Fitting a helical minibinder to an arginine-rich surface

A surface that mixes arginines with hydrophobic side chains poses a double problem: a binder must cover the nonpolar patches without leaving the nearby charges cut off from both water and polar partners. Here that surface belongs to an ABC transporter substrate-binding protein from Chromatiales, and the binder is a 76-residue helical miniprotein. All structures and binding outcomes are computational estimates, and none has been measured.

Target sequence: MNVRMMRMRIAVAMLAIGAVTAAAASHAQEAPERTPEQVIRDASDLTMEAIEGRREELAKDAEALFAIVDEVLLPRWDRQYTGQLVMGRYWREATPEQREEFITALYRKLLGSYGDGILEYEADQLRITGTRGDPAEGRVMVDSEVRLEDGTPVPISYRLRLVDNRWLLYDVVVEGISYVTNYRNQYASEFRAKGVEGVIEELRAELESGDS

Starting binder: EDLFERYEKMSPEKKEFFLELYDIFADIFIESDSDDEAEDALEEKYKELSKKLKGDKDIFDDFQENWKLLDLFFFQ

The two are predicted to dock like this:
């Protein structure tokens, strides 16, 4: 079977899965103010506006950069859903305070990893190439290509779901690797070995020492 | 070979198929009050999807393999 036939058959299977999940989808009567693609474009544009003329300053002040990213990302992010997906079965074992602390620590760990990339970012590097999924099902994937400084295109996709008539980001897929599923795999063994509080204590220590 | 090493090696289309199934598992887990309730809901969903996917043997085999992997992953 050639690659084109496999692609078509997989696409048909994805459509069939979508139809099955549509039977459980909520009914939206009024369109959200922003489309999924507009949510991603807005985040890019707002970040660019906030760092413009300040890159040298922000390179020396990680907390100021994090504050900018917080202002842009937190209104656009389904952080509780992300936390539920990453913690999996251990979500039920966590108190509300532990859930919030884990989500926050994971977020800060991620920001620490990408801070320099954010400061090198320019708006024309992001090209949205399409959206997949059925908006009526309340879940879509926005596809993009981010061009690095050396011209290399990097495929990045964004998974969004509809919450209270707003499209919110919950996962990022970079070069085919889902960050949610990758972190869930990483932490599943840690949760099993140390429990919820043990993992949180380790994350807390990593963030305080900068060893993350 | 763990789940994410297998996932990373998939073609882009197979990754999308896997992620759709992943989301079904995740939603059922989040909506359920216990692992037993989640397993019952997953069994019902498996039957429903099997009916729609049986028409293509290669896709159905991929579906079944991915379902097994996700079941192990979510219940570990």
């Amino acid at each position: 079977m050639n690659v084109r036939m496999m692609r078509m058959r997989i696409a048909v299977a994805m459509l069939a899965i979508g139809a099955v999940t549509a039977a459980a989808a909520s009914h939206a009567q009024e369109a959200p103010e922003r489309t999924p693609e507009q949510v991603i474009r807005d985040a890019s544009d707002l970040t660019m506006e906030a760092i413009e003329g300040r890159r040298e300053e922000l390179a020396k002040d990680a907390e100021a950069l994090f504050a900018i990213v917080d202002e842009v990302l937190l209104p656009r992010w389904d952080r509780q859903y992300t936390g539920q997906l990453v913690m999996g079965r251990y979500w039920r074992e966590a108190t509300p305070e532990q859930r919030e602390e884990f989500i926050t620590a994971l977020y800060r760990k991620l920001l620490g990893s990408y801070g320099d990339g954010i400061l090198e970012y320019e708006a024309d590097q992001l090209r949205i190439t399409g959206t997949r999924g059925d908006p009526a099902e309340g879940r879509v994937m926005v596809d993009s290509e981010v061009r690095l400084e050396d011209g290399t295109p990097v495929p990045i996709s964004y998974r969004l779901r509809l919450v209270d008539n707003r499209w919110l980001l919950y996962d990022v897929v970079v070069e085919g690797i889902s960050y949610v599923t990758n972190y869930r795999n990483q932490y599943a063994s840690e949760f099993r070995a140390k429990g919820v509080e043990g993992v949180i204590e380790e994350l807390r220590a990593e963030l305080e020492s900068g060893d993350s | 070979e763990d789940l994410f090493e297998r996932y990373e090696k998939m073609s882009p289309e197979k990754k999308e198929f896997f992620l759709e199934l992943y989301d079904i598992f995740a939603d059922i887990f989040i909506e359920s009050d216990s692992d037993d309730e989640a397993e019952d809901a997953l069994e019902e969903k498996y039957k429903e999807l099997s009916k729609k996917l049986k028409g293509d043997k290669d896709i159905f085999d991929d579906f079944q393999e991915n379902w097994k992997l996700l079941d192990l992953f979510f219940f570990q």

Each round makes substitutions in the incumbent, the best design so far. Residues belong to the binder unless identified as the target's.

Round 1 combines K15H, E16R and F73Y, and scores about level with the starting design. On helix 2, H15 stays against target G176 and adds a hydrogen bond to its backbone, while R16 gives up the salt bridge to target R132 but still touches it. On helix 4, Y73 keeps target R184 and reaches target N185. Gains and losses may cancel, and the start remains the incumbent.

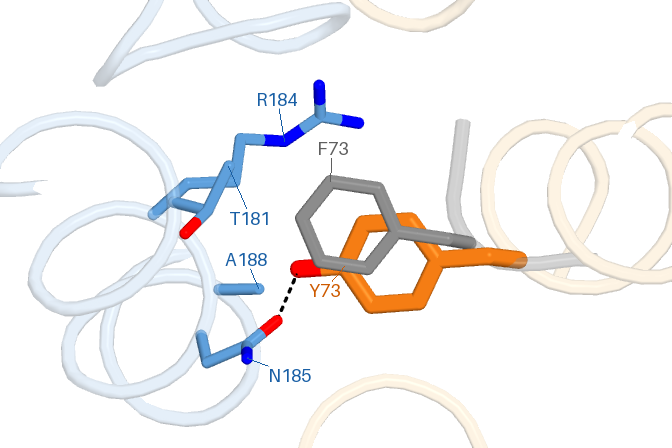
F73Y beside target T181, R184 and N185, with the old side chain gray, the new one orange and target residues blue. These views use one predicted model apiece and draw its polar contacts as dashes; the description keeps to bonds found in a majority of the models.

Round 2 tries I30V, and predicted affinity is essentially unchanged. I30, on helix 2, lies against target Y81 and Q84, whereas the shorter valine reaches only the glutamine. Nearby, F29 gains contact with target R89. The extra carbon seems dispensable, but the incumbent stays.

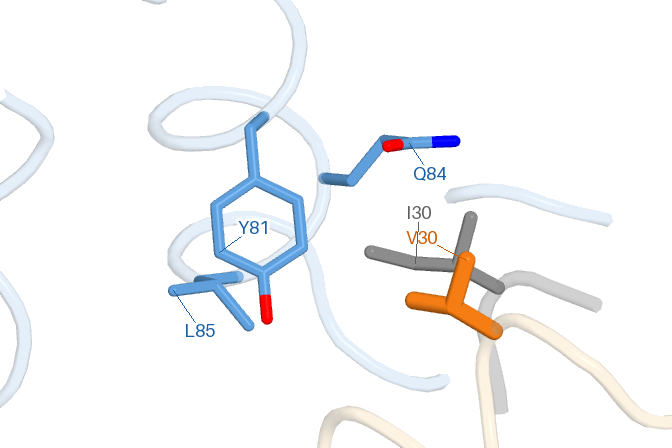
I30V beside target Y81, Q84 and L85.

With L19W, I30Y and I59Q, round 3 scores below the incumbent. L19 normally rests on target R159 and hydrogen-bonds to it through the backbone, I30 meets target Y81 and Q84, and I59 covers target R9, I10 and A13. The variant cannot be placed reliably. Crowding by the larger rings or the polarity of glutamine could be responsible.

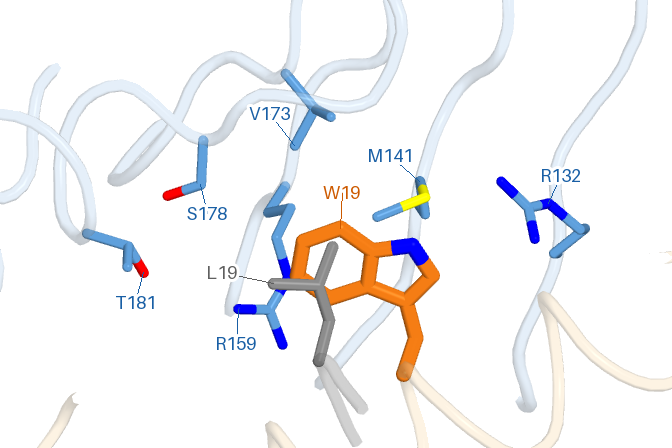
L19W among target R132, M141, R159 and S178.

E48L, in round 4, makes no appreciable difference to predicted affinity. The helix 3 glutamate touches target V20, but leucine, although more hydrophobic, finds no lasting partner. That contact probably contributes little, and the substitution is not kept.

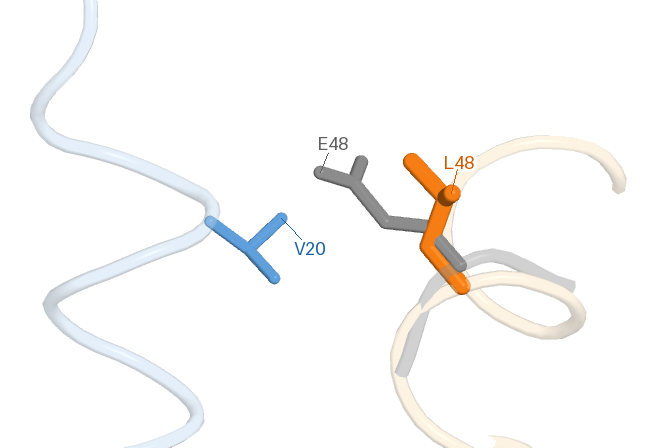
E48L near target V20.

Round 5 makes D23N, and predicted affinity decreases sharply. From helix 2, D23 forms salt bridges with target R139 and R159 and a hydrogen bond with target Y170. Asparagine has nearly the same shape but no charge, and leaves the binding mode uncertain. Because this substitution stands alone, it strongly suggests that the arginine pair needs a negative partner here.

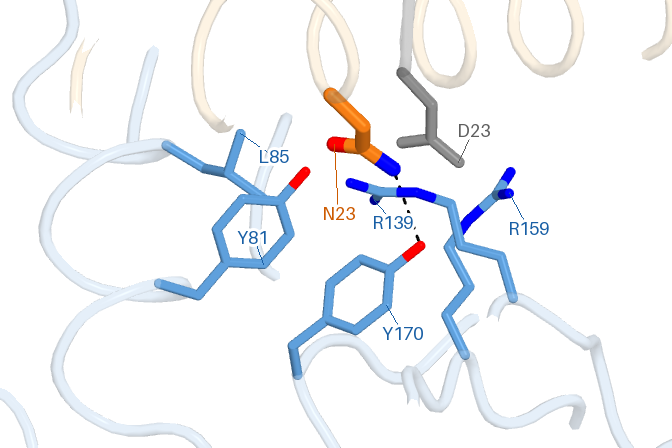
D23N beside target R139, R159 and Y170.

Round 6 pairs E13Y with D56W and scores below the incumbent. E13 on helix 2 forms a salt bridge with target R7, as the loop residue D56 does with target R9. Aromatic rings can stack on arginine but cannot balance its charge, which may explain the decline, though no dependable model of the complex emerges.

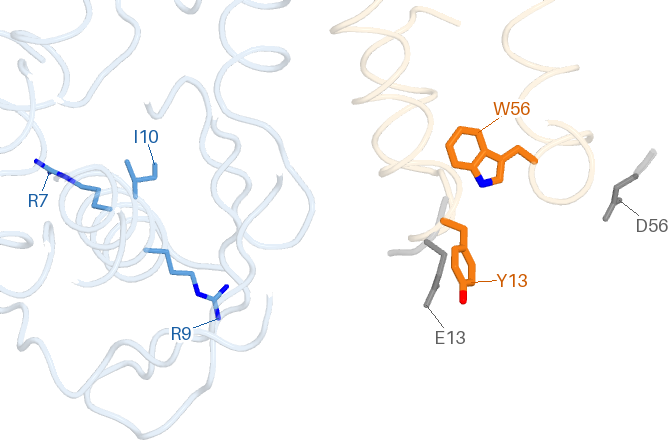
E13Y and D56W near target R7, R9 and I10.

L21I and D35N, in round 7, score far below the incumbent. L21 on helix 2 contacts target I17, and D35 on helix 3 pairs with target R89 and R92. The variant's placement is unresolved. Lost charge is a plausible cause, but so is putting a beta-branched isoleucine in a helix.

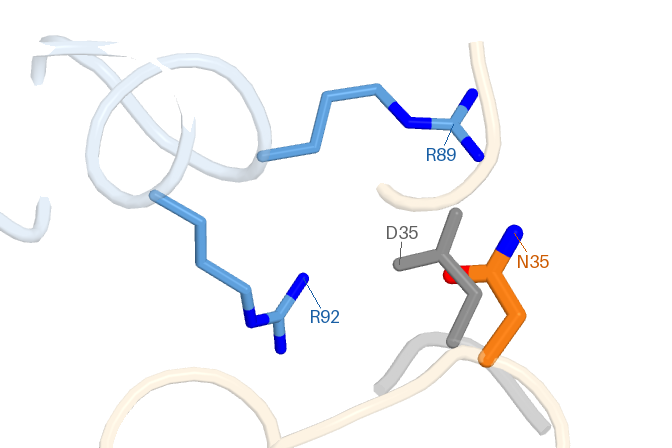
D35N near target R89 and R92, with the variant overlaid on the earlier design's pose.

Round 8 introduces Y22F, I30V and S34D, and predicted affinity increases greatly. Y22 on helix 2 contacts target L85 and T181; without the hydroxyl, F22 sits against target L85 and V180, both nonpolar. V30 retains target Y81 and Q84, and loop position 34 only grazes target R92 before and after. Elsewhere, D2 and the F4 backbone gain hydrogen bonds to target N185.

Phenylalanine may spare the cost of burying a hydroxyl, and D34 may benefit from the positive charge nearby. I30V was neutral alone, which points toward the other two without separating them. All three pass into the new incumbent.

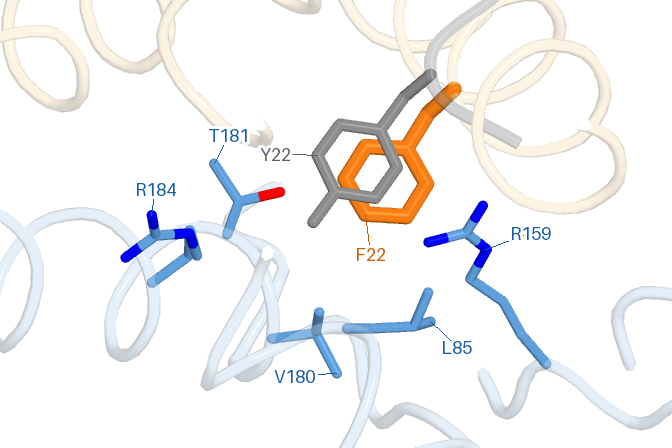
Y22F among target L85, V180, T181 and R184.

Round 9 tests K68P, which scores above the incumbent. Neither residue at this helix 4 position holds a contact with the target, yet the binder shifts. F18 now meets target T181, and F22 adds target T181 and R184, while hydrogen bonds to target N185 and S178 disappear. Proline restricts the backbone and can bend a helix, so it may act indirectly by reseating the aromatic rings. K68P is carried forward.

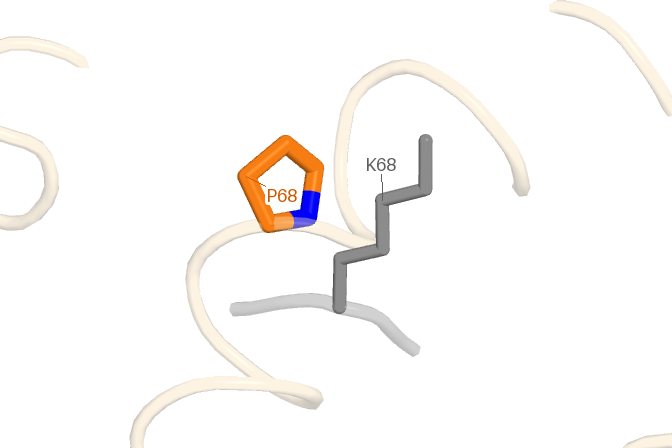
K68P with the old binder overlaid on the new pose and no target residue close enough to draw.

In round 10, F4M and E31A bring a large decrease in predicted affinity. On helix 1, M4 touches target T181, N182 and N185 just as F4 does, and position 31 has no stable contact in either form. F18 loses target T181, although D35 gains a salt bridge to target R89. These changes do not readily explain so large a drop.

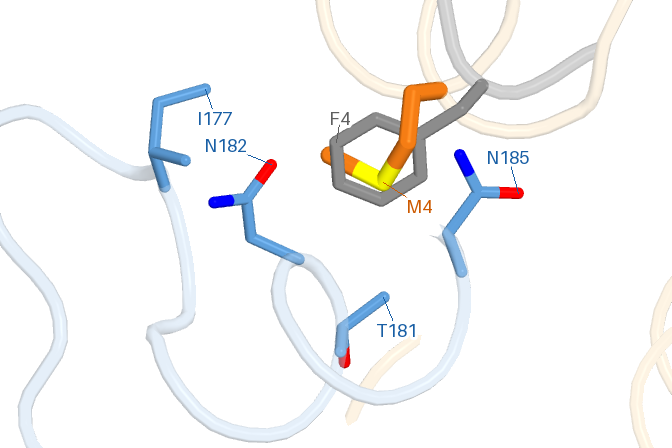
F4M beside target I177, T181, N182 and N185.

Round 11 takes F4M alone and also scores far below the incumbent. Methionine again keeps the same neighbours, but F22 and F74 lose their packing against target R184, and F29 against target R92. In this background, the rigid ring may help seat the wider interface better than a flexible chain does.

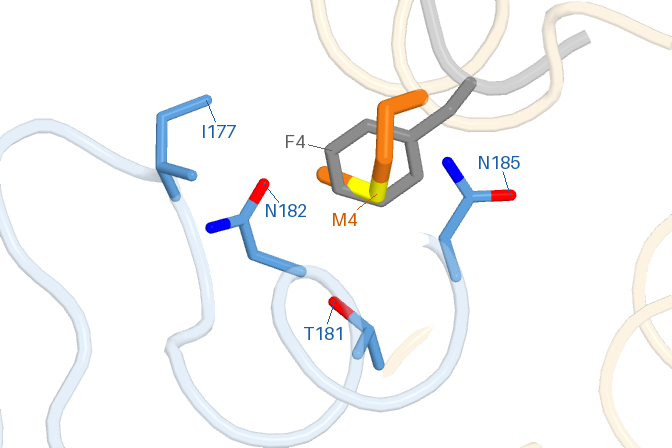
F4M near target T181, N182 and N185.

Round 12 makes L53Y and F73M, and predicted affinity decreases steeply. L53 on helix 3 has no persistent contact in the incumbent, whereas F73 lies across target T181, R184 and N185, with a backbone hydrogen bond to the arginine. Losing that ring is a reasonable suspect, but the variant has no trustworthy pose, and the bulkier Y53 could also contribute.

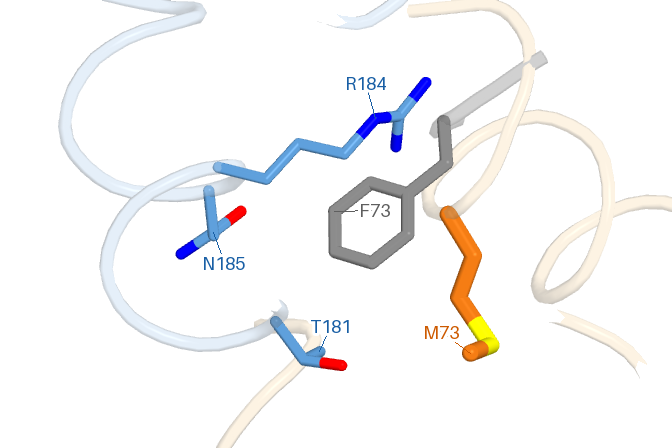
F73M beside target T181, R184 and N185.

Round 13 joins F4M to D40K and scores on a par with the incumbent, which stays. M4 keeps its usual neighbours, position 40 on helix 3 makes no regular contact either way, and F22 loses target T181. The contrast with round 11 is unexplained by the contacts. K40 may compensate indirectly, or the predictions may vary, so the case against methionine is not absolute.

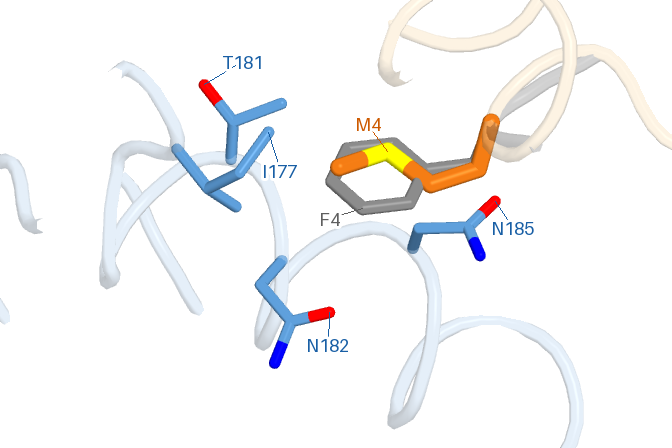
F4M with target I177, T181, N182 and N185 around it.

With E16D and A26G, both on helix 2, predicted affinity increases in round 14. D16 preserves the salt bridge to target R132, and G26, like alanine, only brushes target L85. The shorter acid might sacrifice less flexibility on pairing, or glycine might allow a closer fit, but the contacts reveal no clear cause. Both substitutions join the incumbent.

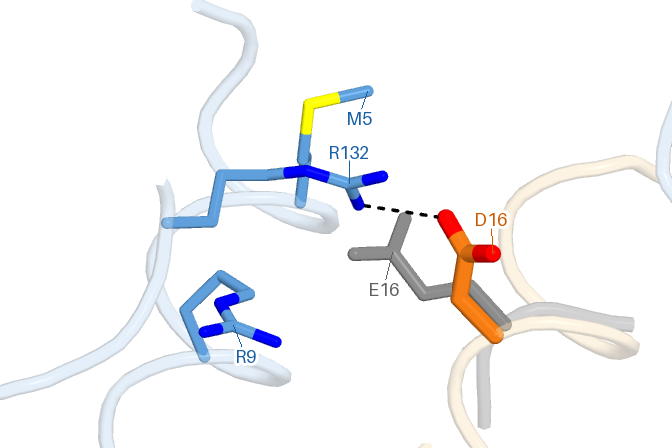
E16D near target M5, R9 and R132.

Round 15, carrying K14M, D33K and F73M, scores far below the incumbent. Position 14 stays without a firm partner, and loop position 33 still skims target R92, now with a like charge. M73 retains target R184 but loses the backbone hydrogen bond and its contacts with target T181 and N185. The binder shifts, and F4 and F18 also leave target T181. Reduced aromatic coverage and charge repulsion are both credible causes.

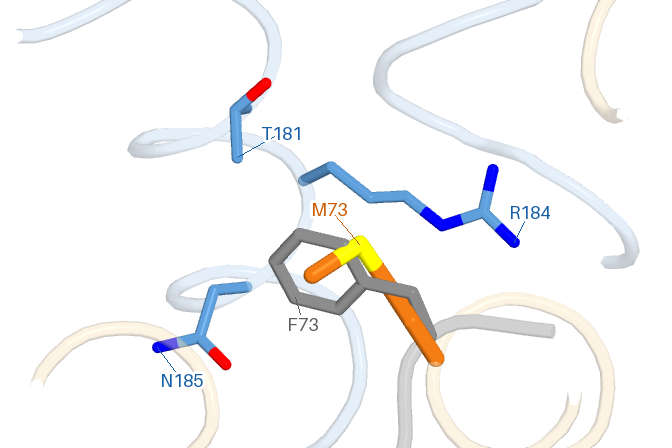
F73M near target T181, R184 and N185.

Round 16 applies E20D, L53Y and F74Y, and predicted affinity decreases greatly. In the incumbent, E20 lightly touches target V12, L53 now rests on target L15, and F74 lies against target R184. The variant has no reliable placement. L53Y shared that result in round 12, which casts suspicion on it, but it is never tested alone.

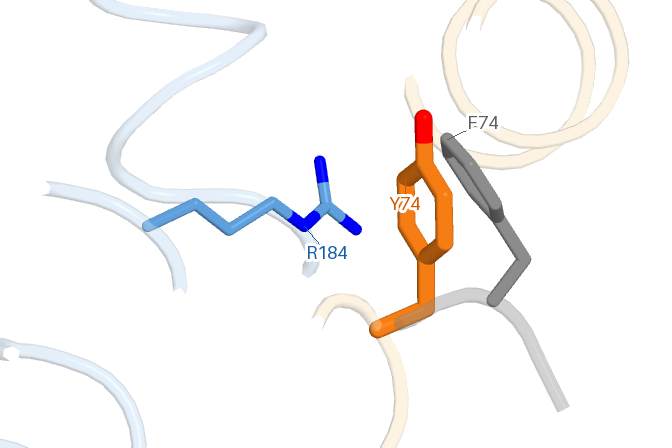
F74Y beside target R184, with the variant overlaid on the earlier design's pose.

The best design overall comes from round 14 and carries E16D, Y22F, A26G, I30V, S34D and K68P. It scores far above the start, and its interface is predicted with confidence.

Final binder: EDLFERYEKMSPEKKDFFLELFDIFGDIFVESDDDDEAEDALEEKYKELSKKLKGDKDIFDDFQENWPLLDLFFFQ

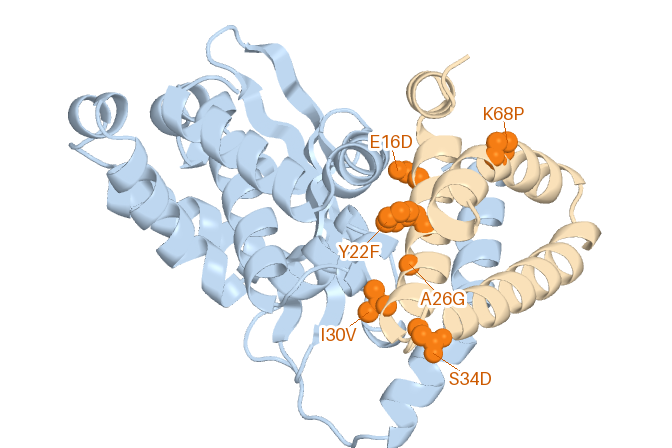
The whole final complex, with the target pale blue, the binder pale orange and side chains that differ from the start as orange spheres.

For this target, the predictions favor acids facing the arginines. The clearest case is D23, between target R139, R159 and Y170. Around it, D27 pairs with target R139, D16 with target R132 and D35 with target R92, although the charge at position 16 appears more negotiable.

They also favor phenylalanines along the target helix that spans V180 to N185, supplied by F4, F18, F22, F73 and F74, with F22 also reaching target L85. Modest aliphatic side chains complete the fit: leucine at 19, and valine or isoleucine at 30. Proline at 68 improves predicted affinity from outside the interface.

The change most clearly disfavored is neutralizing D23. Methionine at 4 or 73 is risky, though position 4 tolerates it in one combination. Removing the acids at 13, 33, 35 or 56 and placing large aromatics at 19, 30 or 53 also accompany lower predicted affinity, but those warnings rest on combined substitutions.